The starting design is a nanobody that lies across a bacterial protein encoded by plasmid pRGI00936. Its CDR1 and CDR2 loops meet both helices and loops of the target, while CDR3 and a few framework residues extend the contact. All structures and binding effects here come from computation rather than measurement.

Target sequence: MYKVSEVAKLVGVSTAAIYKELKRIDNKFITVDNGKKFITEEGFRYFQERYKSKESVRVDDDIVRSLLAQMEEKDRQIAERDKQINQLIEQSKNYQILLKTEQDKMVIVAQEKPKLLSRLFHR

Starting nanobody: EVQLVESGGGLVQAGESLRLSCAASGSTSIPILTGWYRQPPGKQREGVAAIDYRDITTYAESVKGRFAISKANAKNTVYLQMNSLRPEDTAVYYCKVSTFDGAYWGQGTQVTVSS

Folding the sequences together gives this model.
């Protein structure tokens, strides 16, 4: 069960606004302990959705900053590896062009100089 | 008497799983953010996973897909399911709960992963 003041703070409204709405809503969202009203888990979810557009609480903690920094570093590393992959792809294309050029030269030589080969084997 | 008690640590072999628990007692304030940190031997403490009051989770890149954080609000307990453990996951694991009244740390639980 949750304090009304903390729910109000998290969802970005006054405590009075929450109490006003508690007079109108289903008992499943409220529990009473020693004469004090508390908000149930279901009530908390109701108020979160009800006031979603007014939510302004920033979750600013060293763990969030640490995890975001790790994500940014991984994105930088992915960009660098993509650059390296593109360089390797380009090198592979250049090698394929050179191989094709050498293959084309061998075909041309075999077609144009068959008499030279014949002389080397009949001497 | 607000205390955080971690449990579930131990010695396991690589590829095995552990589930860490962080149980809060005596707290009446809403947990805004609950997180797991770890301190590997000879290294600085680093964030591992966090879950906020909206149930939004965030993970370190080294543990994404292997670790899962969850919470049971009725029990005031947060869990870290650690699957496919690796020797580099060896560390003392700490939970931290941030509330409007301040931040609270557990004493830590050792996780050791042998190859």
């Amino acid at each position: 069960m949750y304090k009304v003041s903390e729910v109000a703070k998290l969802v970005g409204v006054s405590t009075a606004a929450i109490y006003k709405e508690l007079k109108r809503i289903d008992n499943k969202f409220i529990t009473v302990d020693n004469g004090k009203k508390f908000i149930t888990e279901e009530g908390f979810r109701y108020f979160q959705e009800r006031y979603k557009s007014k939510e302004s609480v920033r979750v600013d903690d060293d763990i969030v900053r640490s995890l975001l920094a790790q994500m940014e570093e991984k994105d930088r590393q992915i960009a660098e590896r993509d650059k390296q992959i593109n360089q390797l792809i380009e090198q592979s294309k250049n090698y394929q062009i050179l191989l094709k050029t050498e293959q084309d030269k061998m075909v041309i030589v075999a077609q144009e100089k068959p008499k030279l080969l014949s002389r080397l084997f009949h001497r | 008497e607000v205390q955080l008690v971690e449990s579930g640590g131990g010695l396991v072999q690589a590829g095995e799983s552990l589930r860490l628990s962080c149980a809060a007692s005596g707290s009446t304030s809403i947990p805004i953010l609950t997180g797991w940190y770890r301190q590997p031997p000879g290294k600085q403490r680093e964030g591992v996973a966090a879950i906020d009051y909206r149930d939004i989770t965030t993970y370190a890149e080294s543990v994404k897909g292997r670790f899962a954080i969850s919470k049971a609000n009725a029990k005031n307990t947060v869990y870290l399911q650690m699957n496919s453990l690796r020797p580099e996951d060896t560390a003392v694991y700490y939970c931290k709960v941030s509330t409007f009244d301040g931040a609270y740390w557990g004493q830590g639980t050792q996780v050791t992963v042998s190859s």

Numbering runs sequentially along each chain, not by an antibody scheme. Binder Ile30, Tyr53 and Phe100 gather around the target's Leu10. Binder Leu33, Tyr37, Ala50 and Thr58 cover a second patch, the target's Ile63, Val64 and Leu67, beside its acidic Asp61. Every substitution is made in the binder, on the current lead, which at first is this design.

## Mutant 1: positions 53 and 54

Changing tyrosine 53 and arginine 54, both in CDR2, to lysine greatly underperforms in silico. No reliable pose emerges. Tyr53 packs against the target's Leu10 and Phe44, and Arg54 pairs with the target's Glu55. Lysine preserves the charge at 54 but is probably a poor replacement for the ring at 53.

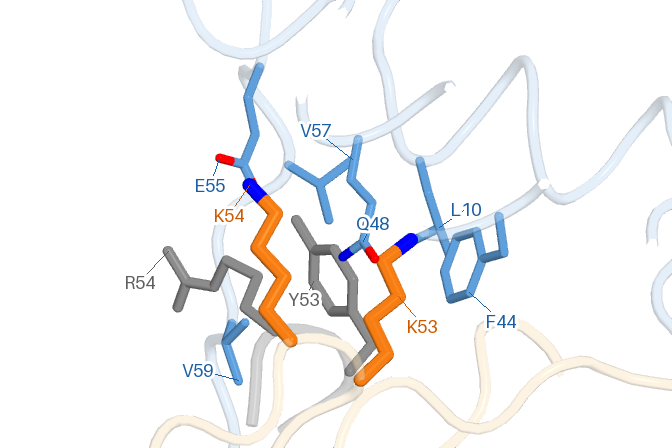
Lysines 53 and 54 (orange) replace the old side chains (gray), overlaid on the lead's pose near target Leu10, Phe44 and Glu55 (blue). These views use one predicted model apiece and draw its polar contacts as dashes; the discussion ignores those that don't recur across predictions.

## Mutant 2: positions 53 and 58

With tyrosine 53 to tryptophan and threonine 58 to phenylalanine, the modelled interface improves. Trp53 gives up a hydrogen bond to the target's Glu55, but keeps Leu10 and Phe44 and adds packing against Val11, Phe47, Gln48 and Tyr51. Phe58 reaches the target's Val64 as well as Leu67. Both rings plausibly bury more hydrophobic surface, and this mutant becomes the current lead.

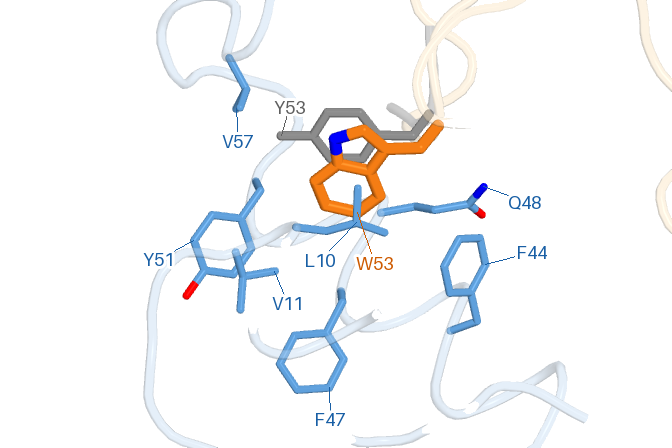
Tyrosine 53 to tryptophan, with target Leu10, Val11, Phe44, Phe47 and Tyr51.

## Mutant 3: positions 53 and 56

Tryptophan 53 to arginine with isoleucine 56 to glutamate is strongly disfavored by the calculation. Its placement is uncertain. The lead's Trp53 occupies a largely nonpolar pocket and Ile56 rests on the target's Lys52, so charges may be costly replacements for that packing.

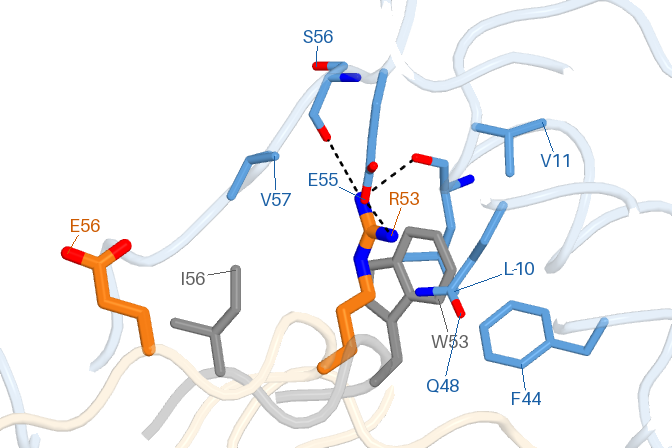
Tryptophan 53 to arginine and isoleucine 56 to glutamate, with target Leu10, Phe44 and Glu55.

## Mutant 4: positions 35, 54 and 58

Glycine 35 to tyrosine, arginine 54 to tyrosine and phenylalanine 58 to tryptophan together are inferior by the score. The pose shifts. Tyr35 reaches the target's Leu67 and Met71, Tyr54 meets its Lys52 and Arg58, and Trp58 leaves Leu67 for the loop around Asp61. Binder Leu33 and Tyr37 lose packing, suggesting that the added bulk displaces useful contacts.

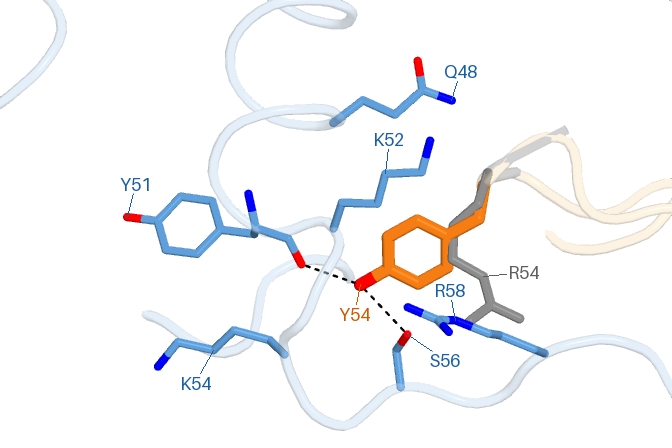
Arginine 54 to tyrosine, with the old binder overlaid on the new pose, near target Tyr51, Lys52 and Arg58.

## Mutant 5: positions 30 and 32

The modelled interface deteriorates sharply with isoleucine 30 to arginine and isoleucine 32 to valine. No dependable pose remains. Both CDR1 isoleucines touch the target's Leu10 in the lead, and Ile30 also meets its Tyr2, Glu6 and Phe44. Adding a charge and shortening a neighbor probably disrupts this cluster.

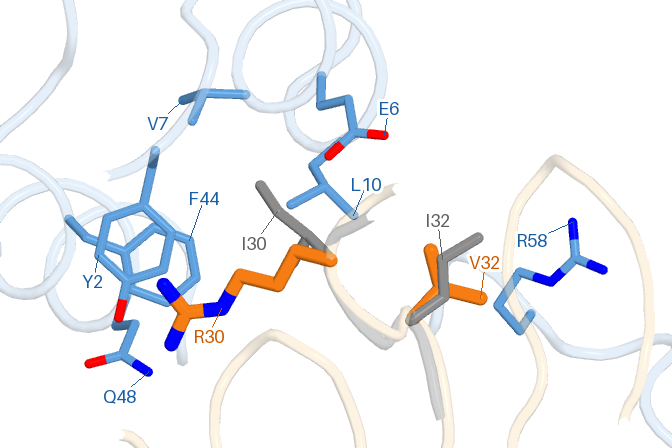
Isoleucine 30 to arginine and isoleucine 32 to valine, overlaid on the lead's pose near target Tyr2, Leu10 and Phe44.

## Mutant 6: positions 50 and 53

Alanine 50 to phenylalanine plus tryptophan 53 to phenylalanine underperforms badly in silico. The binder finds no settled position. Ala50 already touches the target's Ile63, so a ring may not fit there, while the smaller ring at 53 may fill its pocket less well.

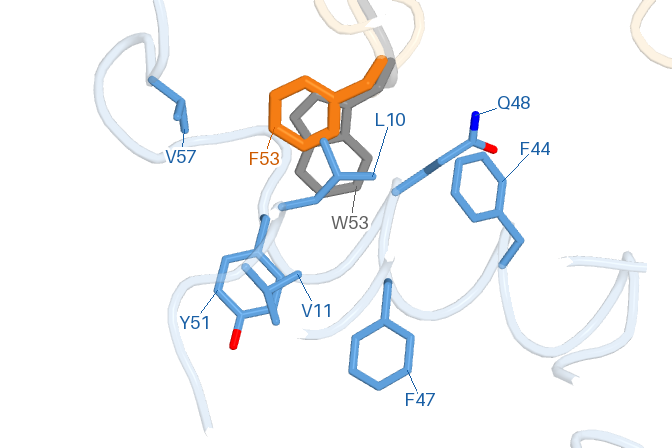
Tryptophan 53 to phenylalanine, overlaid on the lead's pose near target Leu10, Phe44 and Tyr51.

## Mutant 7: positions 33, 53 and 56

The calculation heavily disfavors leucine 33 to tryptophan, tryptophan 53 to methionine and isoleucine 56 to asparagine. The pose is unresolved. Leu33 sits against the target's Asp61 and Val64, where tryptophan may crowd, and the other substitutions remove a pocket-filling ring and a nonpolar contact with the target's Lys52.

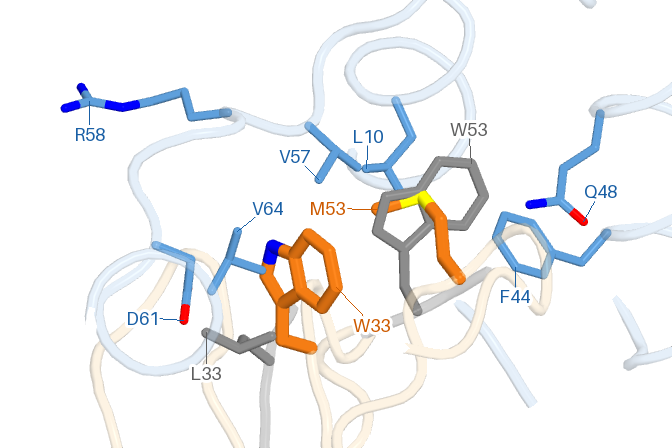
Tryptophan 53 to methionine and leucine 33 to tryptophan, with target Leu10, Phe44, Asp61 and Val64.

## Mutant 8: positions 98 and 100

Serine 98 to arginine with phenylalanine 100 to tyrosine outperforms the current lead in silico. In CDR3, Arg98 turns a hydrogen bond with the target's Asp61 into a salt bridge and also bonds to the Asp60 backbone, suiting this acidic loop. Tyr100 keeps the target's Lys9 and Leu10, adds Glu6 and hydrogen-bonds to the Leu10 backbone. Both substitutions are carried forward.

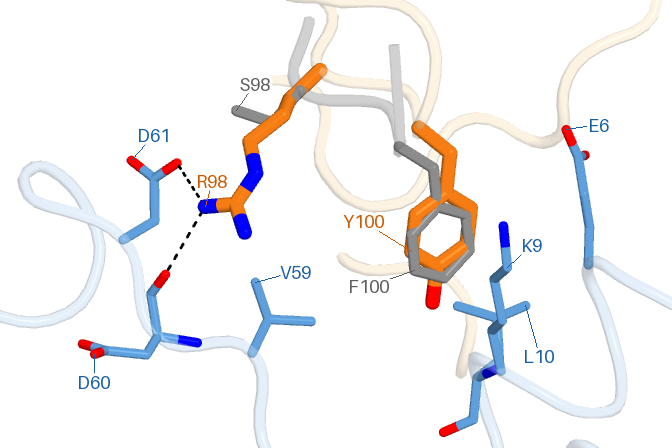
Serine 98 to arginine and phenylalanine 100 to tyrosine, with target Lys9, Leu10, Asp60 and Asp61.

## Mutant 9: positions 53 and 100

Tryptophan 53 to histidine and tyrosine 100 to arginine make a far inferior design by the score. No convincing pose is found. Both original rings pack on the target's Leu10, which smaller, polar histidine and charged arginine probably cover poorly.

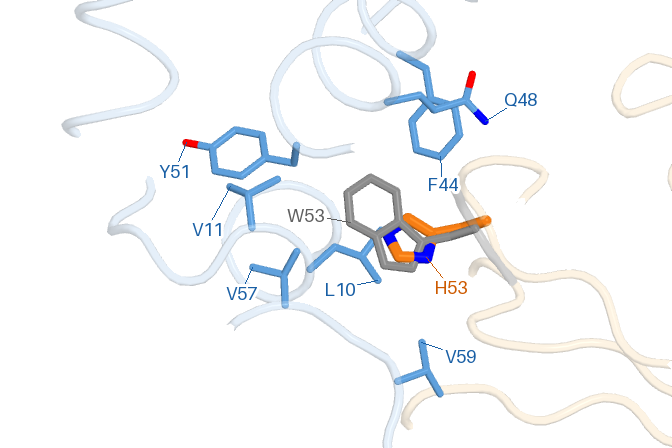
Tryptophan 53 to histidine, overlaid on the lead's pose near target Leu10, Phe44 and Tyr51.

## Mutant 10: positions 50 and 53

Under alanine 50 to tyrosine and tryptophan 53 to phenylalanine, the modelled interface deteriorates severely. As in mutant 6, the placement is unreliable. Both pair a ring near the target's Ile63 with Phe53, so crowding at 50 cannot be separated from lost packing at 53.

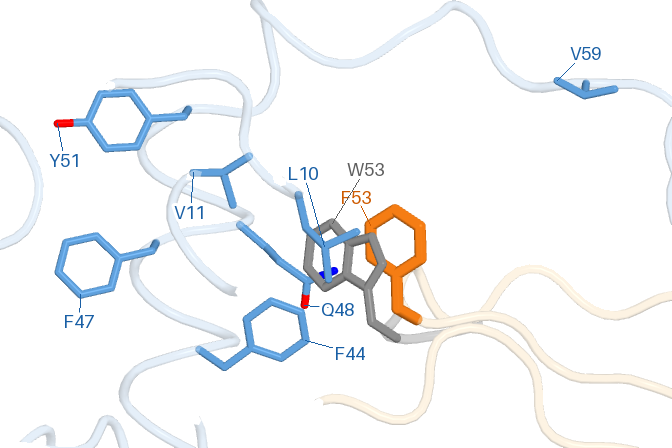
Tryptophan 53 to phenylalanine, with target Val11, Phe44, Phe47 and Tyr51.

## Mutant 11: positions 33 and 58

Leucine 33 to tryptophan with phenylalanine 58 to leucine underperforms in silico. Trp33 keeps the target's Val64 and gains Val57, but loses Val59 and Asp61. Leu58 retains the target's Val64, Leu67 and Leu68 and also adds Val57. The lost contacts point tentatively to position 33.

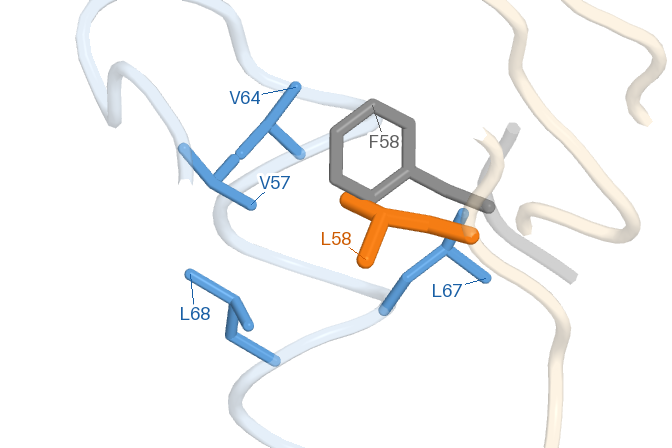
Phenylalanine 58 to leucine, with target Val57, Val64, Leu67 and Leu68.

## Mutant 12: positions 30, 35 and 59

Isoleucine 30 to leucine, glycine 35 to leucine and tyrosine 59 to glutamine are strongly disfavored by the calculation. No pose can be trusted. Gly35 and Tyr59 only graze the target, whereas Ile30 nestles among its Tyr2, Leu10 and Phe44. Altered branching at 30 or bulk at 35 could be responsible.

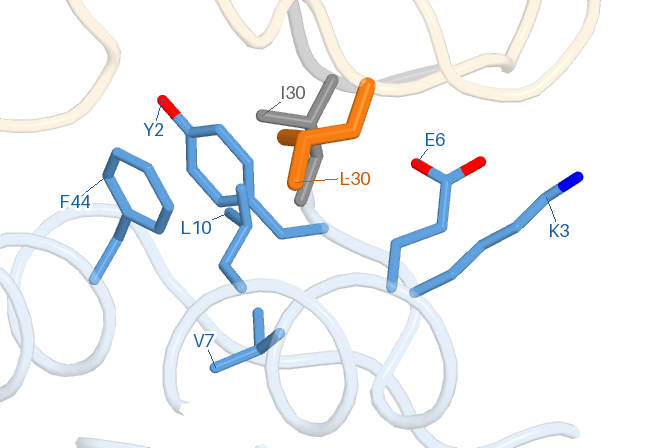
Isoleucine 30 to leucine, overlaid on the lead's pose near target Tyr2, Leu10 and Phe44.

## Mutant 13: positions 33, 56 and 59

By the score, leucine 33 to tyrosine, isoleucine 56 to alanine and tyrosine 59 to arginine are far inferior. Tyr33 trades the target's Val59 and Val64 for Ile63, Ala56 loses the target's Lys52, and Arg59 stays peripheral. Trp53 also loses the target's Phe44, so packing appears to loosen at both patches.

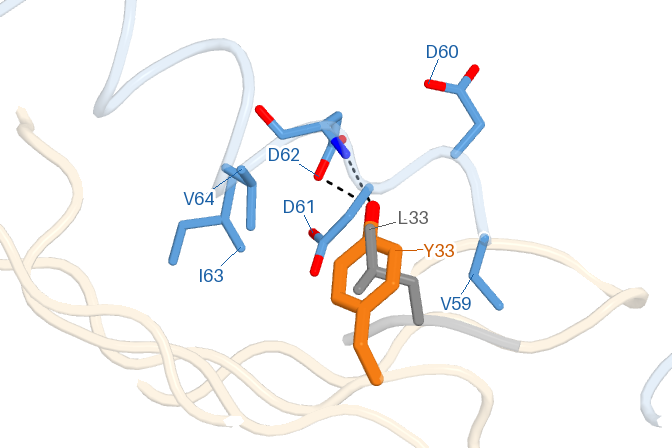
Leucine 33 to tyrosine, with target Val59, Asp61, Ile63 and Val64.

## Mutant 14: positions 54 and 58

The modelled interface deteriorates with arginine 54 to histidine and phenylalanine 58 to tyrosine. His54 packs on the target's Gln48 and Lys52 but lacks arginine's hydrogen bonds to the backbone of target Lys52 and Lys54. Tyr58 keeps the same partners as phenylalanine, making those bonds the likelier cost.

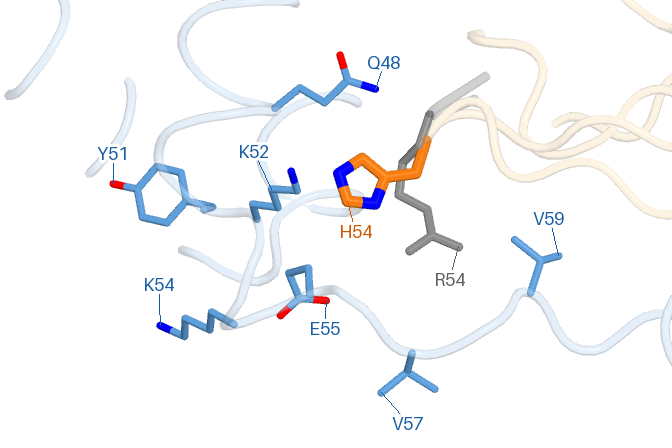
Arginine 54 to histidine, with target Gln48, Lys52 and Lys54.

## Mutant 15: positions 29 and 100

Serine 29 to asparagine with tyrosine 100 to phenylalanine is about level in silico, and the current lead stays. Asn29 touches the target's Glu6 without serine's hydrogen bond. Phe100 keeps the packing but loses the bond to the target's Leu10 backbone. Neither bond appears essential.

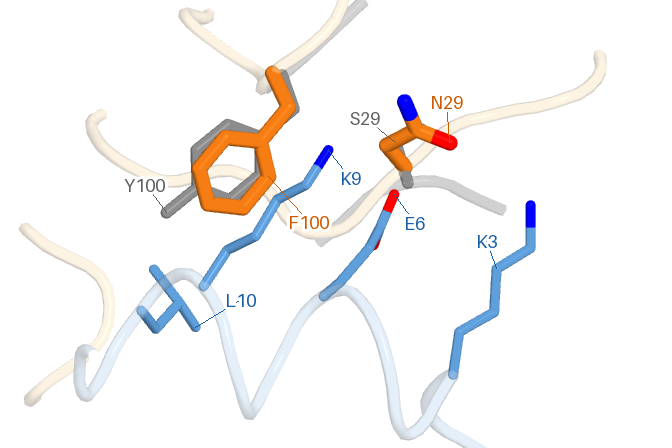
Serine 29 to asparagine and tyrosine 100 to phenylalanine, with target Glu6, Lys9 and Leu10.

## Mutant 16: positions 35 and 100

Glycine 35 to arginine and tyrosine 100 to isoleucine greatly underperform in silico. The binder moves: Arg35 reaches the target's Met71, while Ile100 and Ile32 both lose its Leu10. As in mutant 4, a large residue at 35 accompanies a shifted pose, though the missing ring may also matter.

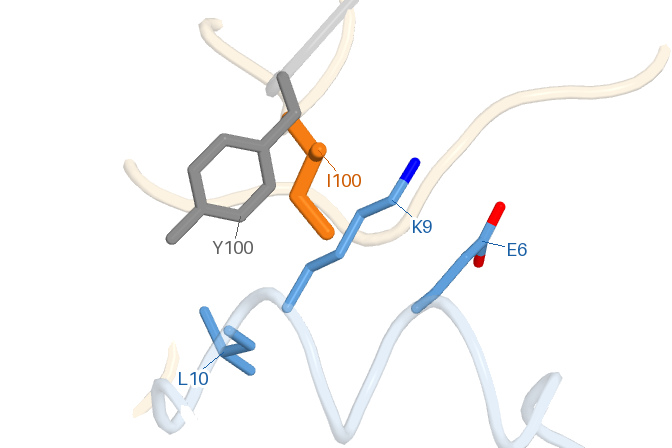
Tyrosine 100 to isoleucine, with the old binder overlaid on the new pose, near target Glu6, Lys9 and Leu10.

## Mutant 17: positions 31, 59 and 96

Proline 31 to arginine, tyrosine 59 to valine and lysine 96 to arginine are favored by the calculation. Arg96 forms a salt bridge with the target's Asp61, where the lead's lysine has no stable contact. Position 31 still lacks a steady partner, and Val59, like tyrosine, only brushes the target's Leu67. The salt bridge is a plausible cause, though untested alone, and all three substitutions are kept.

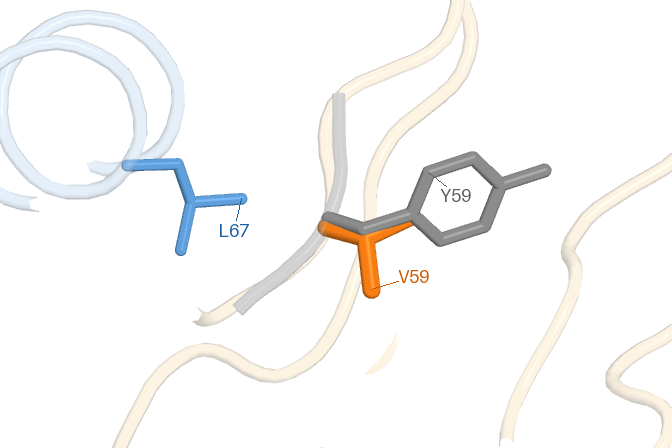
Tyrosine 59 to valine, with target Leu67.

## What the target wants

The best design combines mutants 2, 8 and 17. It is far superior to the start by the score, and its predicted interface is moderately confident.

Final nanobody: EVQLVESGGGLVQAGESLRLSCAASGSTSIRILTGWYRQPPGKQREGVAAIDWRDITFVAESVKGRFAISKANAKNTVYLQMNSLRPEDTAVYYCRVRTYDGAYWGQGTQVTVSS

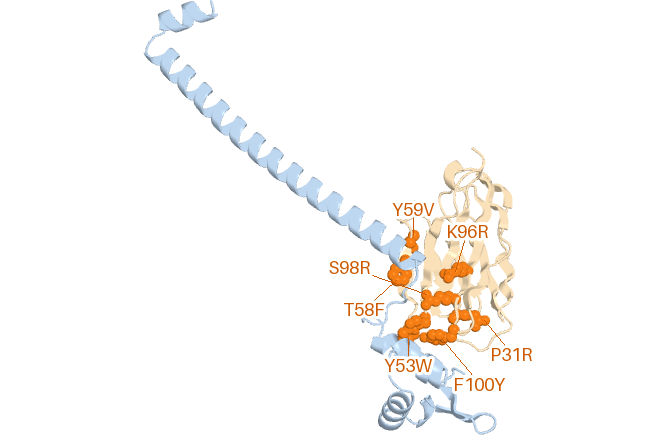
The final complex, with the target pale blue, the binder pale orange and the side chains that differ from the start as orange spheres.

The predictions favor hydrophobic coverage of two patches. Around the target's Leu10 and Phe44, that means binder Ile30, Ile32, tryptophan at 53 and tyrosine or phenylalanine at 100. Along the target's Ile63, Val64 and Leu67, it means Leu33, a small residue at 50 and phenylalanine at 58. They also favor arginines at 96 and 98 facing the target's Asp61, with Arg54 bonding to the backbone around the target's Lys52 and Ile56 packing beside it.

Since the substitutions come in groups, the cautions are inferences. The predictions weigh against charge at 30, 53 or 100, smaller side chains at 53, rings at 33 or 50, and bulk in place of Gly35.